Design review of a minibinder against an Actinomycetes protein

The target was the plasmid replication, integration and excision activator from Actinomycetes.

Target sequence: MALKDMWIPTDFAAVFPQGLMLVGNIEPDEEFSSDRNAPKRQKIDMDRDGNGSRKRMWKATVMDPAGAGKGAKNTGLDITFVSDVVPVPSADEVMPGFRPIQLEGLMLKPRVVGNGEFKSIGFYIRATGIVGDNSGAKVNEPAARKAA

Starting binder sequence: NEEAKELIELSEIMISDVENGKVKNNATYPPFKGSRPIFNPPSEDDSEEETEKKKKRVLRLLRLFKSKIKEYLKKESQ

Computed backbone of the complex, before any changes:
């Protein structure tokens, strides 16, 4: 058994002590298809062996303010949300397209990255929601009924 | 199973490097899917106070993950 299903619950503040900045919007994480006519299907957290939460997957790009050191290039981090309802950030944008968030249910999956003498440990990042997100509890309230 | 053993070995190397003041063996995720230093490791531009805070955090996280990967291996071998 490989490590492909080894998601380790990890304390958010320990990994991201200065929080995270959400860049842009959270979007459905869709299955790749080379056929442009194929229906777009949102990924579900379930492998071929039936393991997983069976919840919808959403993708987002974030920036870690603590990683903005001198000489460092910060191109952002890709994270996946595993939730039946798209997470809704509660904080206002601090700049156009940037808003602070904290993740609920943070999980990291380690993997080997690089080659030869430059092998290292990388991580895939998942979360189950955003701290302060009450959208699931108020699905029938005005916010849930508003169209784009 | 083989990747888990390799991850344990890499974590041991990284822990030793951090303990000995070598900051370049930090974990990153693949460059083409977005990358940054994981756990915000010490850099050469940090003050001594900042370096110590970052070292403690990185060591705590690396040791946690090493332990969790070892637990995973034991469960899979049963």
């Amino acid at each position: 058994m490989a490590l492909k299903d080894m998601w380790i619950p990890t304390d958010f503040a320990a990994v991201f002590p200065q929080g995270l900045m959400l860049v842009g919007n959270i979007e459905p994480d869709e299955e790749f298809s080379s056929d442009r006519n194929a229906p777009k299907r949102q990924k579900i957290d379930m492998d071929r062996d039936g393991n997983g939460s069976r919840k919808r997957m959403w993708k987002a790009t974030v920036m870690d303010p603590a990683g903005a050191g001198k000489g460092a290039k910060n191109t952002g981090l890709d994270i996946t949300f595993v939730s039946d309802v798209v997470p809704v950030p509660s904080a206002d944008e601090v700049m156009p397209g940037f808003r602070p968030i904290q993740l609920e249910g943070l999980m990291l999956k380690p993997r080997v990255v690089g080659n030869g003498e430059f092998k290292s440990i990388g991580f895939y990042i998942r979360a189950t929601g955003i701290v302060g997100d009450n959208s699931g509890a108020k699905v029938n309230e005005p916010a849930a009924r508003k169209a784009a | 199973n083989e990747e888990a053993k390799e991850l344990i070995e890499l974590s041991e190397i990284m822990i030793s490097d951090v303990e000995n003041g070598k900051v370049k063996n930090n974990a990153t995720y693949p460059p083409f899917k977005g990358s940054r230093p994981i756990f915000n490791p010490p850099s050469e531009d940090d003050s001594e106070e900042e370096t110590e805070k970052k070292k403690k955090r990185v060591l705590r996280l690396l040791r946690l993950f090493k332990s969790k990967i070892k637990e995973y291996l034991k469960k899979e071998s049963q």

Every structure and binding effect described here was computed, not measured.

Round 1. Binder Tyr29 to Glu and Ile69 to Met changed a loop residue that grazed target Val113 and a helix 2 residue that rested on target Met6 and Pro110. The pair was predicted to be tolerated, without gain, so the starting design remained the reference. The pose shifted: Glu29 held no contact, while Met69 kept both partners and added target Leu3. This nonpolar patch apparently accepted either hydrophobic side chain.

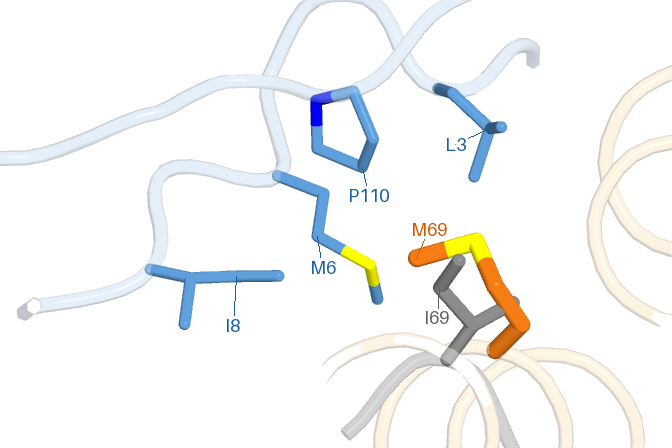
Binder Ile69 to Met beside target Leu3, Met6, Ile8 and Pro110, with the old side chain gray, the new one orange and target residues blue. The close-ups each come from a single predicted structure, whose polar contacts are dashed; the discussion ignores those that don't recur across predictions.

Round 2. Leu7 to Glu was paired with Ala27 to Ile. In helix 1, Leu7 had nestled among target Leu3, Pro110, Arg111, Val112 and Ile121, while loop residue Ala27 had no lasting contact. The variant came out behind in the prediction and could not be placed reliably. Burying a carboxylate among mostly nonpolar groups was the likeliest cost, although the edits were not separated.

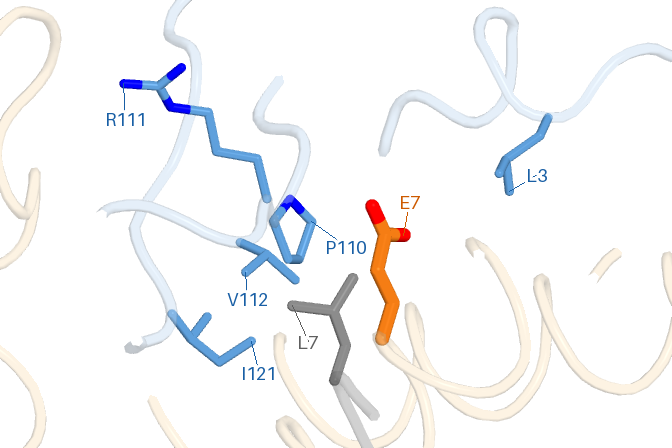
Binder Leu7 to Glu, with target Leu3, Pro110, Arg111, Val112 and Ile121.

Round 3. Helix 2 received Leu61 to Val and Phe65 to Val. Leu61 had touched target Ala14 and Val15, and Phe65 target Ile8, Leu108 and Phe123. Predicted binding hardly moved, and the reference stood. Both valines met target Phe123, and Val65 also met Pro110. Binder Ile38 and Leu64 picked up target Val15 and Ile8 respectively, perhaps offsetting the lost bulk.

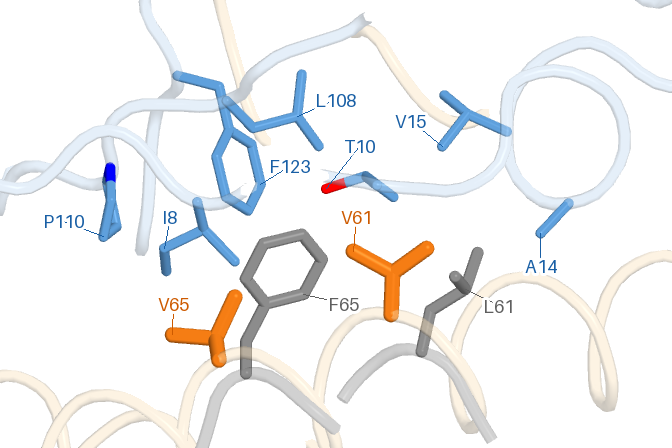
Binder Phe65 to Val and Leu61 to Val, with target Ile8, Val15, Pro110 and Phe123.

Round 4. Glu3 to Gln and Phe65 to Lys replaced a helix 1 residue hydrogen-bonded to the backbone of target Val112 and the ring lying against target Ile8, Leu108 and Phe123. By the model, this design was far less likely to bind. No dependable pose emerged. A charge in that hydrophobic patch probably hurt, though Gln3 may have contributed.

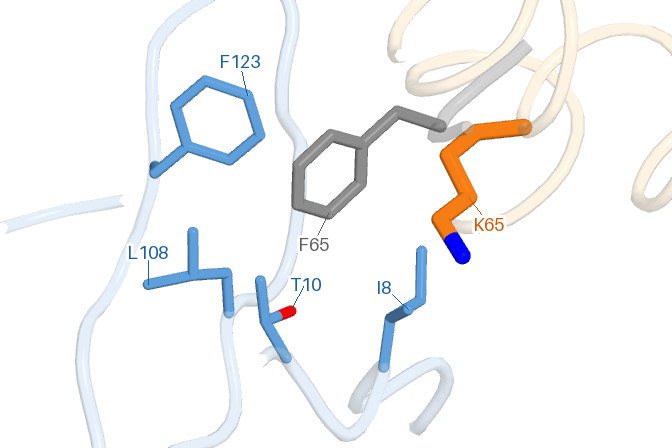
Binder Phe65 to Lys, overlaid on the earlier pose, with target Ile8, Leu108 and Phe123.

Round 5. Ala27 to Thr, at a position without steady contact, accompanied Phe65 to Leu, at the site facing target Ile8, Leu108 and Phe123. The result was level with the reference by the score and was not kept. Thr27 stayed free, Leu65 lay against target Pro110, Ile121 and Phe123, and binder Phe32 gained target Val113 and Gly114. Position 65 did not appear to need an aromatic ring.

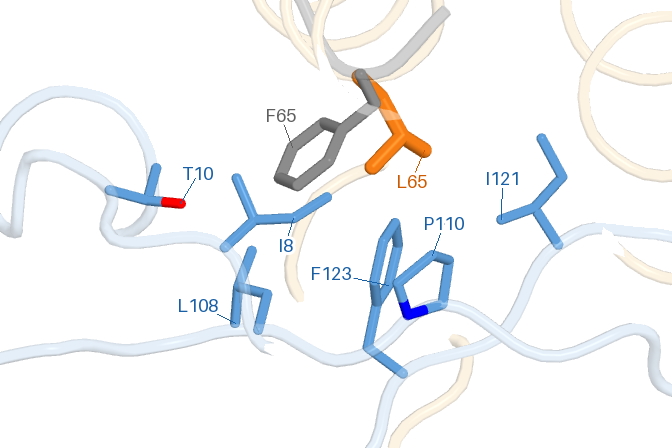
Binder Phe65 to Leu, with target Ile8, Leu108, Pro110, Ile121 and Phe123.

Round 6. Leu7 to Gln altered the residue seated among target Leu3, Pro110, Arg111, Val112 and Ile121, and Ile38 to Val shortened a loop contact with target Phe123. Together they were predicted to be severely damaging, leaving the binder's placement uncertain. Taken with round 2, this suggested that position 7 disfavored polar groups even without charge, though Val38 could share the blame.

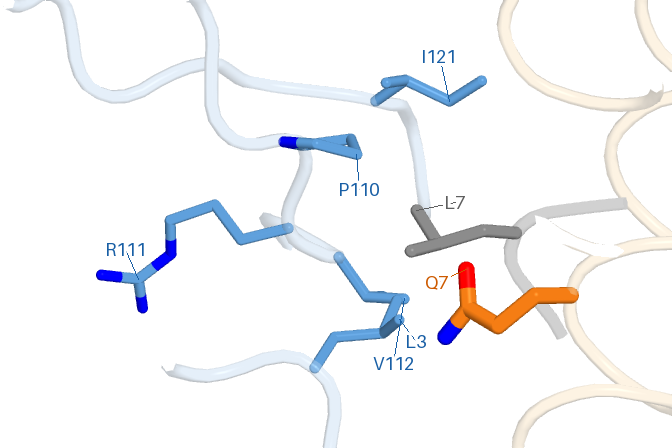
Binder Leu7 to Gln, overlaid on the earlier pose, with target Pro110, Val112 and Ile121.

Round 7. The edits were Thr28 to Asp and Thr51 to Ala. Loop residue Thr28 had brushed target Val113 and Ser120, while Thr51 in helix 2 had no stable partner. This design came out ahead in the prediction and became the reference. Neither new residue held the target, but the pose shifted and binder Ile38 gained target Val15. Contacts at the edited sites did not explain the gain.

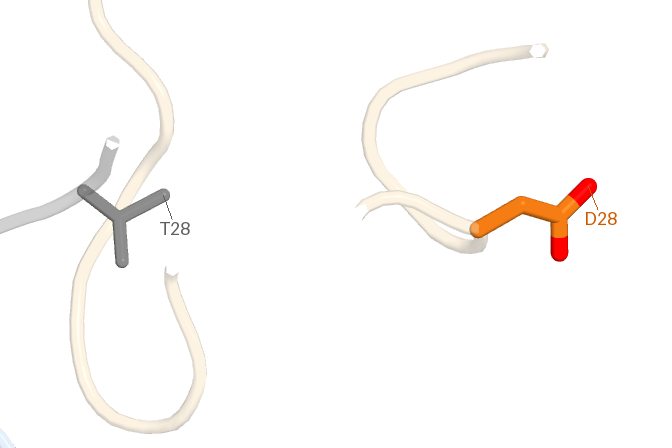
Binder Thr28 to Asp, with the old binder overlaid on the new pose and no target residue near enough to draw.

Round 8. Arg36 to Asn was combined with Phe65 to Leu. In the loop, Arg36 had only skimmed target Lys73, and Phe65 still covered target Ile8, Leu108 and Phe123. The edits were predicted to be tolerated but were not adopted. Asn36 hydrogen-bonded to the backbone of target Ile121 and touched Phe123, while Leu65 repeated its round 5 contacts. Leucine again seemed an adequate hydrophobic substitute.

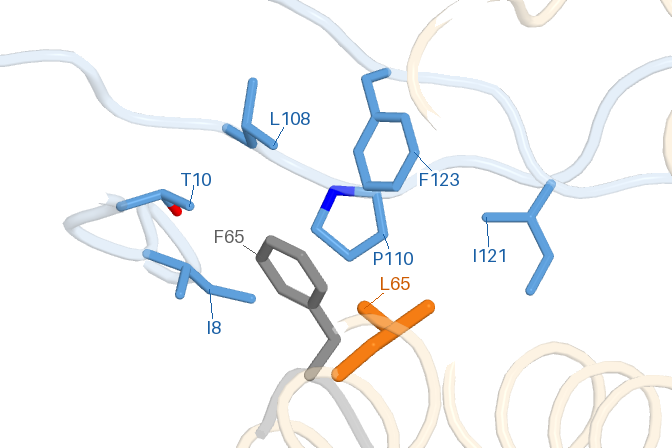
Binder Phe65 to Leu, with target Ile8, Leu108, Pro110, Ile121 and Phe123.

Round 9. Leu10 to Asn changed a helix 1 residue lying across target Lys119, Ser120 and Ile121, and Tyr72 to Ile a helix 2 residue on target Met6. The combination was predicted to impair binding. In a shifted pose, Ile72 kept Met6, Asn10 moved to target Val112, and binder Leu7 lost target Ile121. Poorer hydrophobic cover of Ile121 plausibly outweighed several new loop contacts, but neither edit was tested alone.

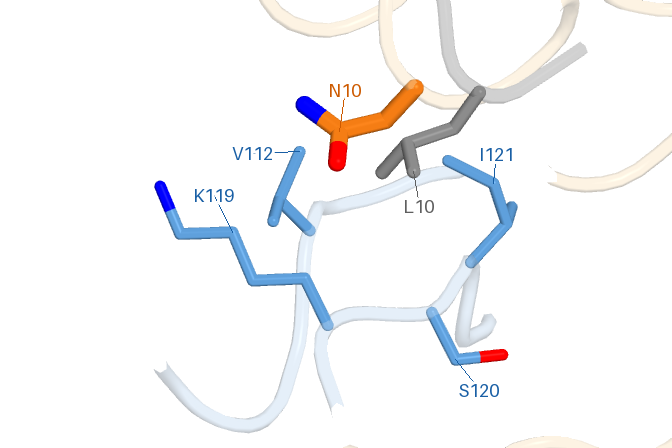
Binder Leu10 to Asn, with target Val112, Lys119, Ser120 and Ile121.

Round 10. Glu6 to Leu and Arg57 to Glu replaced the salt-bridge partner of target Lys119 and a helix 2 residue against target Ala14 and Pro17. The prediction was essentially a tie, so the reference stayed. The pose moved, with Leu6 on target Val112, Glu57 on target Ala14 and binder Phe32 on target Val113. New nonpolar contacts may have compensated for the salt bridge.

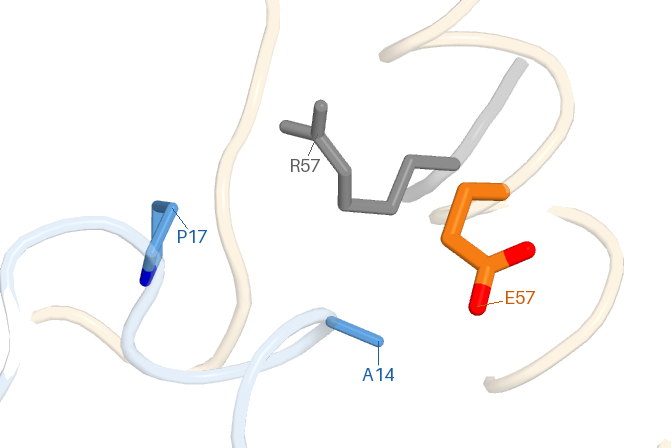
Binder Arg57 to Glu, with target Ala14 and Pro17.

Round 11. Lys33 to Ile was made alone, at a loop position in faint contact with target Ser120. By the model, it was about as likely to bind as the reference, which was retained. The backbone of Ile33 hydrogen-bonded to target Arg111, and binder Pro30 reached target Phe118. The isoleucine side chain found nothing to pack against, which may explain the indifference.

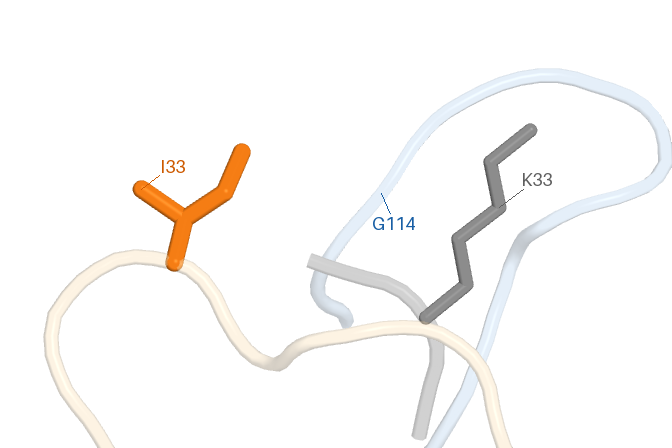
Binder Lys33 to Ile near target Gly114, with the old binder overlaid on the new pose.

Round 12. Lys33 to Ile returned with Asp45 to Lys; the original loop residues had just grazed target Ser120 and Lys70, respectively. Predicted binding was about unchanged, and neither edit was kept. Ile33 again made its backbone bond to target Arg111, Lys45 held no contact, and binder Ser35 bonded to the backbone of target Phe123. The charge at position 45 seemed to matter little here.

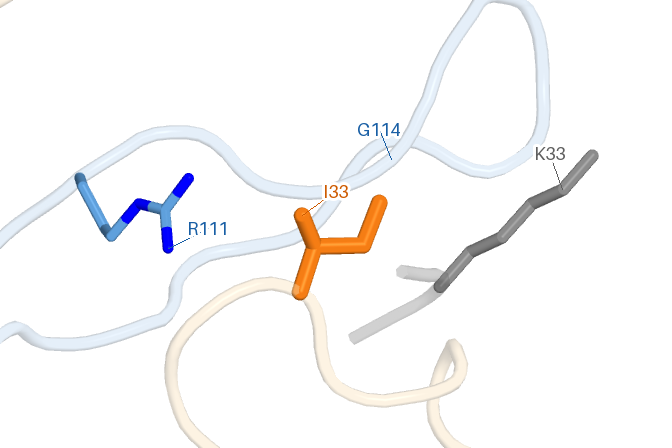
Binder Lys33 to Ile near target Arg111 and Gly114, with the old binder overlaid on the new pose.

Round 13. Phe39 to Ala and Phe65 to Gln replaced two rings that met target Phe123, the latter also touching target Ile8 and Leu108. The variant was inferior by the score, and its pose could not be trusted. Stripping hydrophobic cover from Phe123 was a reasonable explanation, although each edit's share remained unknown.

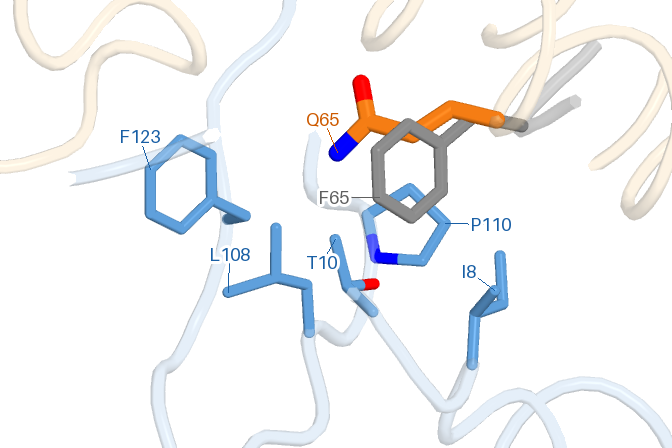
Binder Phe65 to Gln, with target Ile8, Leu108, Pro110 and Phe123.

Round 14. The loop received Pro37 to Glu and Ser43 to Asn. Pro37 had lightly touched target Asp64, and Ser43 had no regular partner. The pair was predicted to be advantageous and entered the reference. Glu37 leaned on target Leu77, while Asn43 made no steady contact. That packing, or backbone freedom from losing proline, may have helped, but the credit could not be assigned.

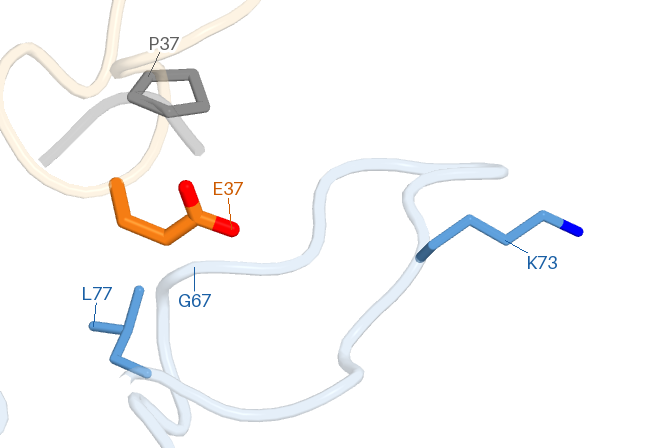
Binder Pro37 to Glu, with target Gly67, Lys73 and Leu77.

Round 15. Lys33 to Ile was tried with Ser35 to Gly. Lys33 had skimmed target Ser120, whereas Ser35 had bonded to the backbone of target Ile121 and touched Phe123. The prediction put this variant behind. Neither new residue engaged the target, and binder Pro31 and Gly34 lost their backbone bonds to target Ile121 and Ser120. A loosened loop probably cost more than binder Leu10 and Tyr72 gained in new contacts.

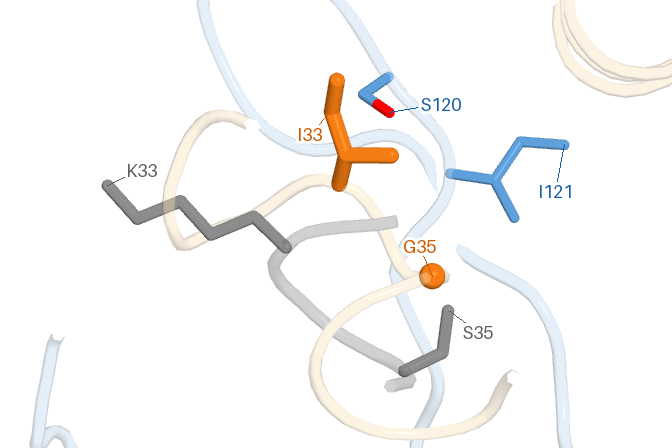
Binder Ser35 to Gly and Lys33 to Ile near target Ser120 and Ile121, with the old binder overlaid on the new pose.

Round 16. Ser35 to Gly, again replacing the serine on target Ile121 and Phe123, was paired with Leu73 to Phe, at a helix 2 position without steady contact. These edits were predicted to improve binding, and both were carried forward. Gly35 formed a backbone-to-backbone hydrogen bond with target Ile121, which binder Phe39 now also touched; Phe73 stayed unengaged. Given round 15, glycine's flexibility seemed to help or hurt according to context, and any role for Phe73 was unexplained.

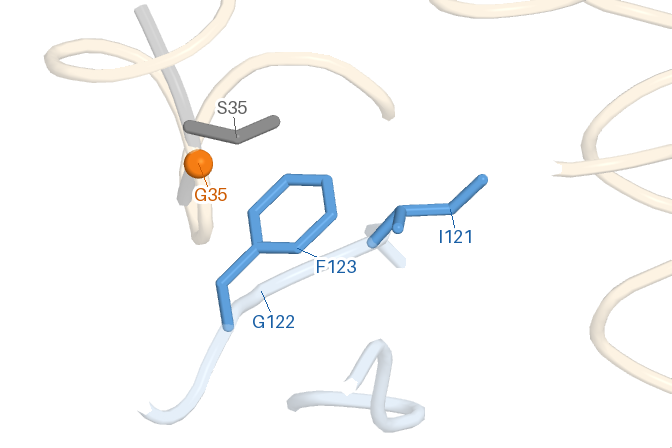
Binder Ser35 to Gly, with target Ile121, Gly122 and Phe123.

Round 17. Glu50 to Asp and Tyr72 to Arg both fell in helix 2, where Glu50 had no lasting contact and Tyr72 lay on target Leu3 and Met6. The design drew even in the prediction, leaving the reference in place. Asp50 remained free, while Arg72 kept both contacts and bonded to the backbone of target Asp5. Arginine's long aliphatic stem presumably stood in for the ring.

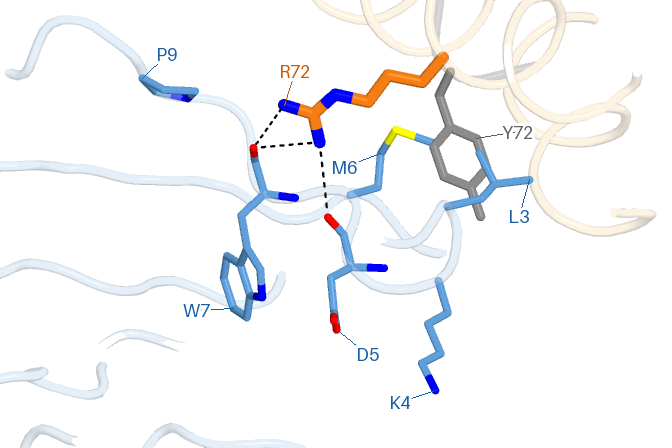
Binder Tyr72 to Arg, with target Leu3, Lys4, Asp5 and Met6.

Round 18. Leu64 to Phe enlarged a helix 2 residue that had no consistent contact with the target. The design was superior by the score and became the reference. Phe64 settled against target Ile8. This lone edit earned the credit, most likely because the larger ring reached nonpolar surface that leucine had missed in this pose.

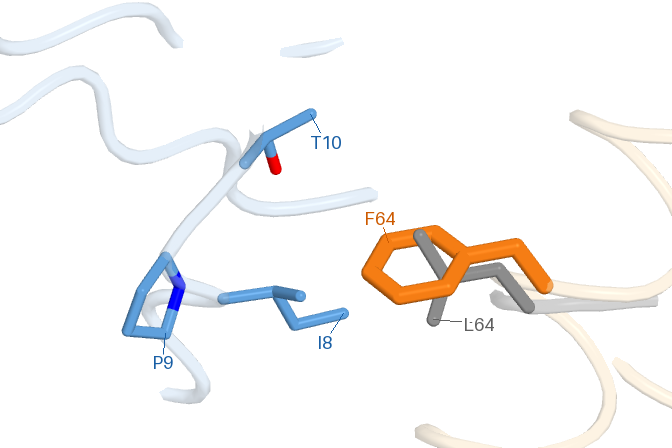
Binder Leu64 to Phe, with target Ile8, Pro9 and Thr10.

Round 19. Ile38 to Leu came with Asn43 to Lys. Ile38 had sat among target Val15, Phe16, Leu108 and Phe123, and Asn43 had brushed target Gly69 and Lys70. The variant came out far behind in the prediction. Leu38 kept the same partners and Lys43 bonded to the backbone of target Ala68, but the pose shifted. Binder Glu3, Pro30 and Pro31 lost their holds on target Val112, Phe118 and Ile121, despite new packing along helix 1. Either altered branching or the new lysine bond could have displaced the binder.

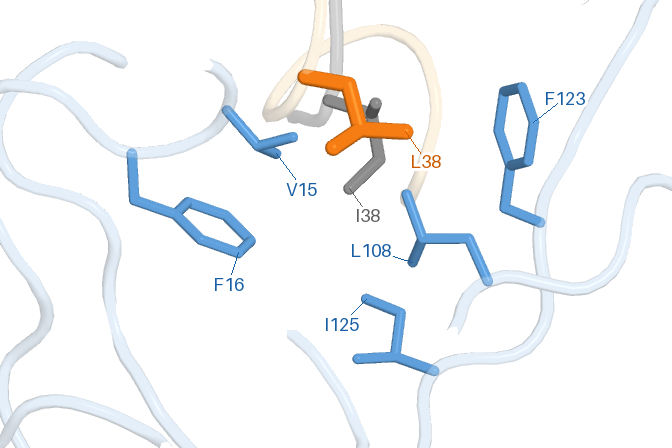
Binder Ile38 to Leu, with target Val15, Phe16, Leu108 and Phe123.

The round 18 design was the best overall, far ahead of the start in the prediction and with a confidently modelled interface. It carried Thr28 to Asp, Ser35 to Gly, Pro37 to Glu, Ser43 to Asn, Thr51 to Ala, Leu64 to Phe and Leu73 to Phe.

Final binder sequence: NEEAKELIELSEIMISDVENGKVKNNADYPPFKGGREIFNPPNEDDSEEEAEKKKKRVLRLLRFFKSKIKEYFKKESQ

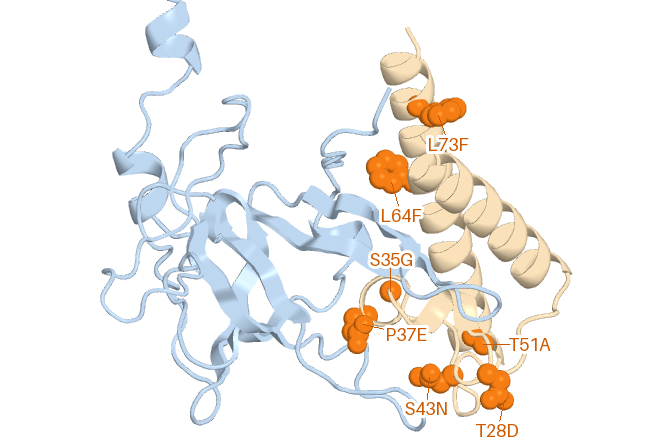
The final complex, with the target pale blue, the binder pale orange and side chains that differ from the start as orange spheres.

The predictions favored a binder that covered the target's nonpolar surface with both helices and the intervening loop. On helix 1, that meant leucines at positions 7 and 10, around target Pro110, Val112 and Ile121. On helix 2, it meant phenylalanine at 64 against target Ile8 and a hydrophobic residue at 65 against target Phe123, where Phe, Leu and Val all served. Near target Met6, binder position 69 accepted Ile or Met, and 72 accepted Tyr or Arg.

In the loop, the favored arrangement placed binder Ile38 and Phe39 around target Phe123, with backbone hydrogen bonds from binder Pro31, Gly34 and Gly35 to target Ser120 and Ile121. The salt bridge from binder Glu6 appeared replaceable. The changes to avoid, all inferred from paired edits, were polar or charged side chains at binder positions 7, 10 and 65, and loop edits that disturbed those backbone bonds. Even conservative replacements of Ile38 appeared only in designs predicted to bind far worse.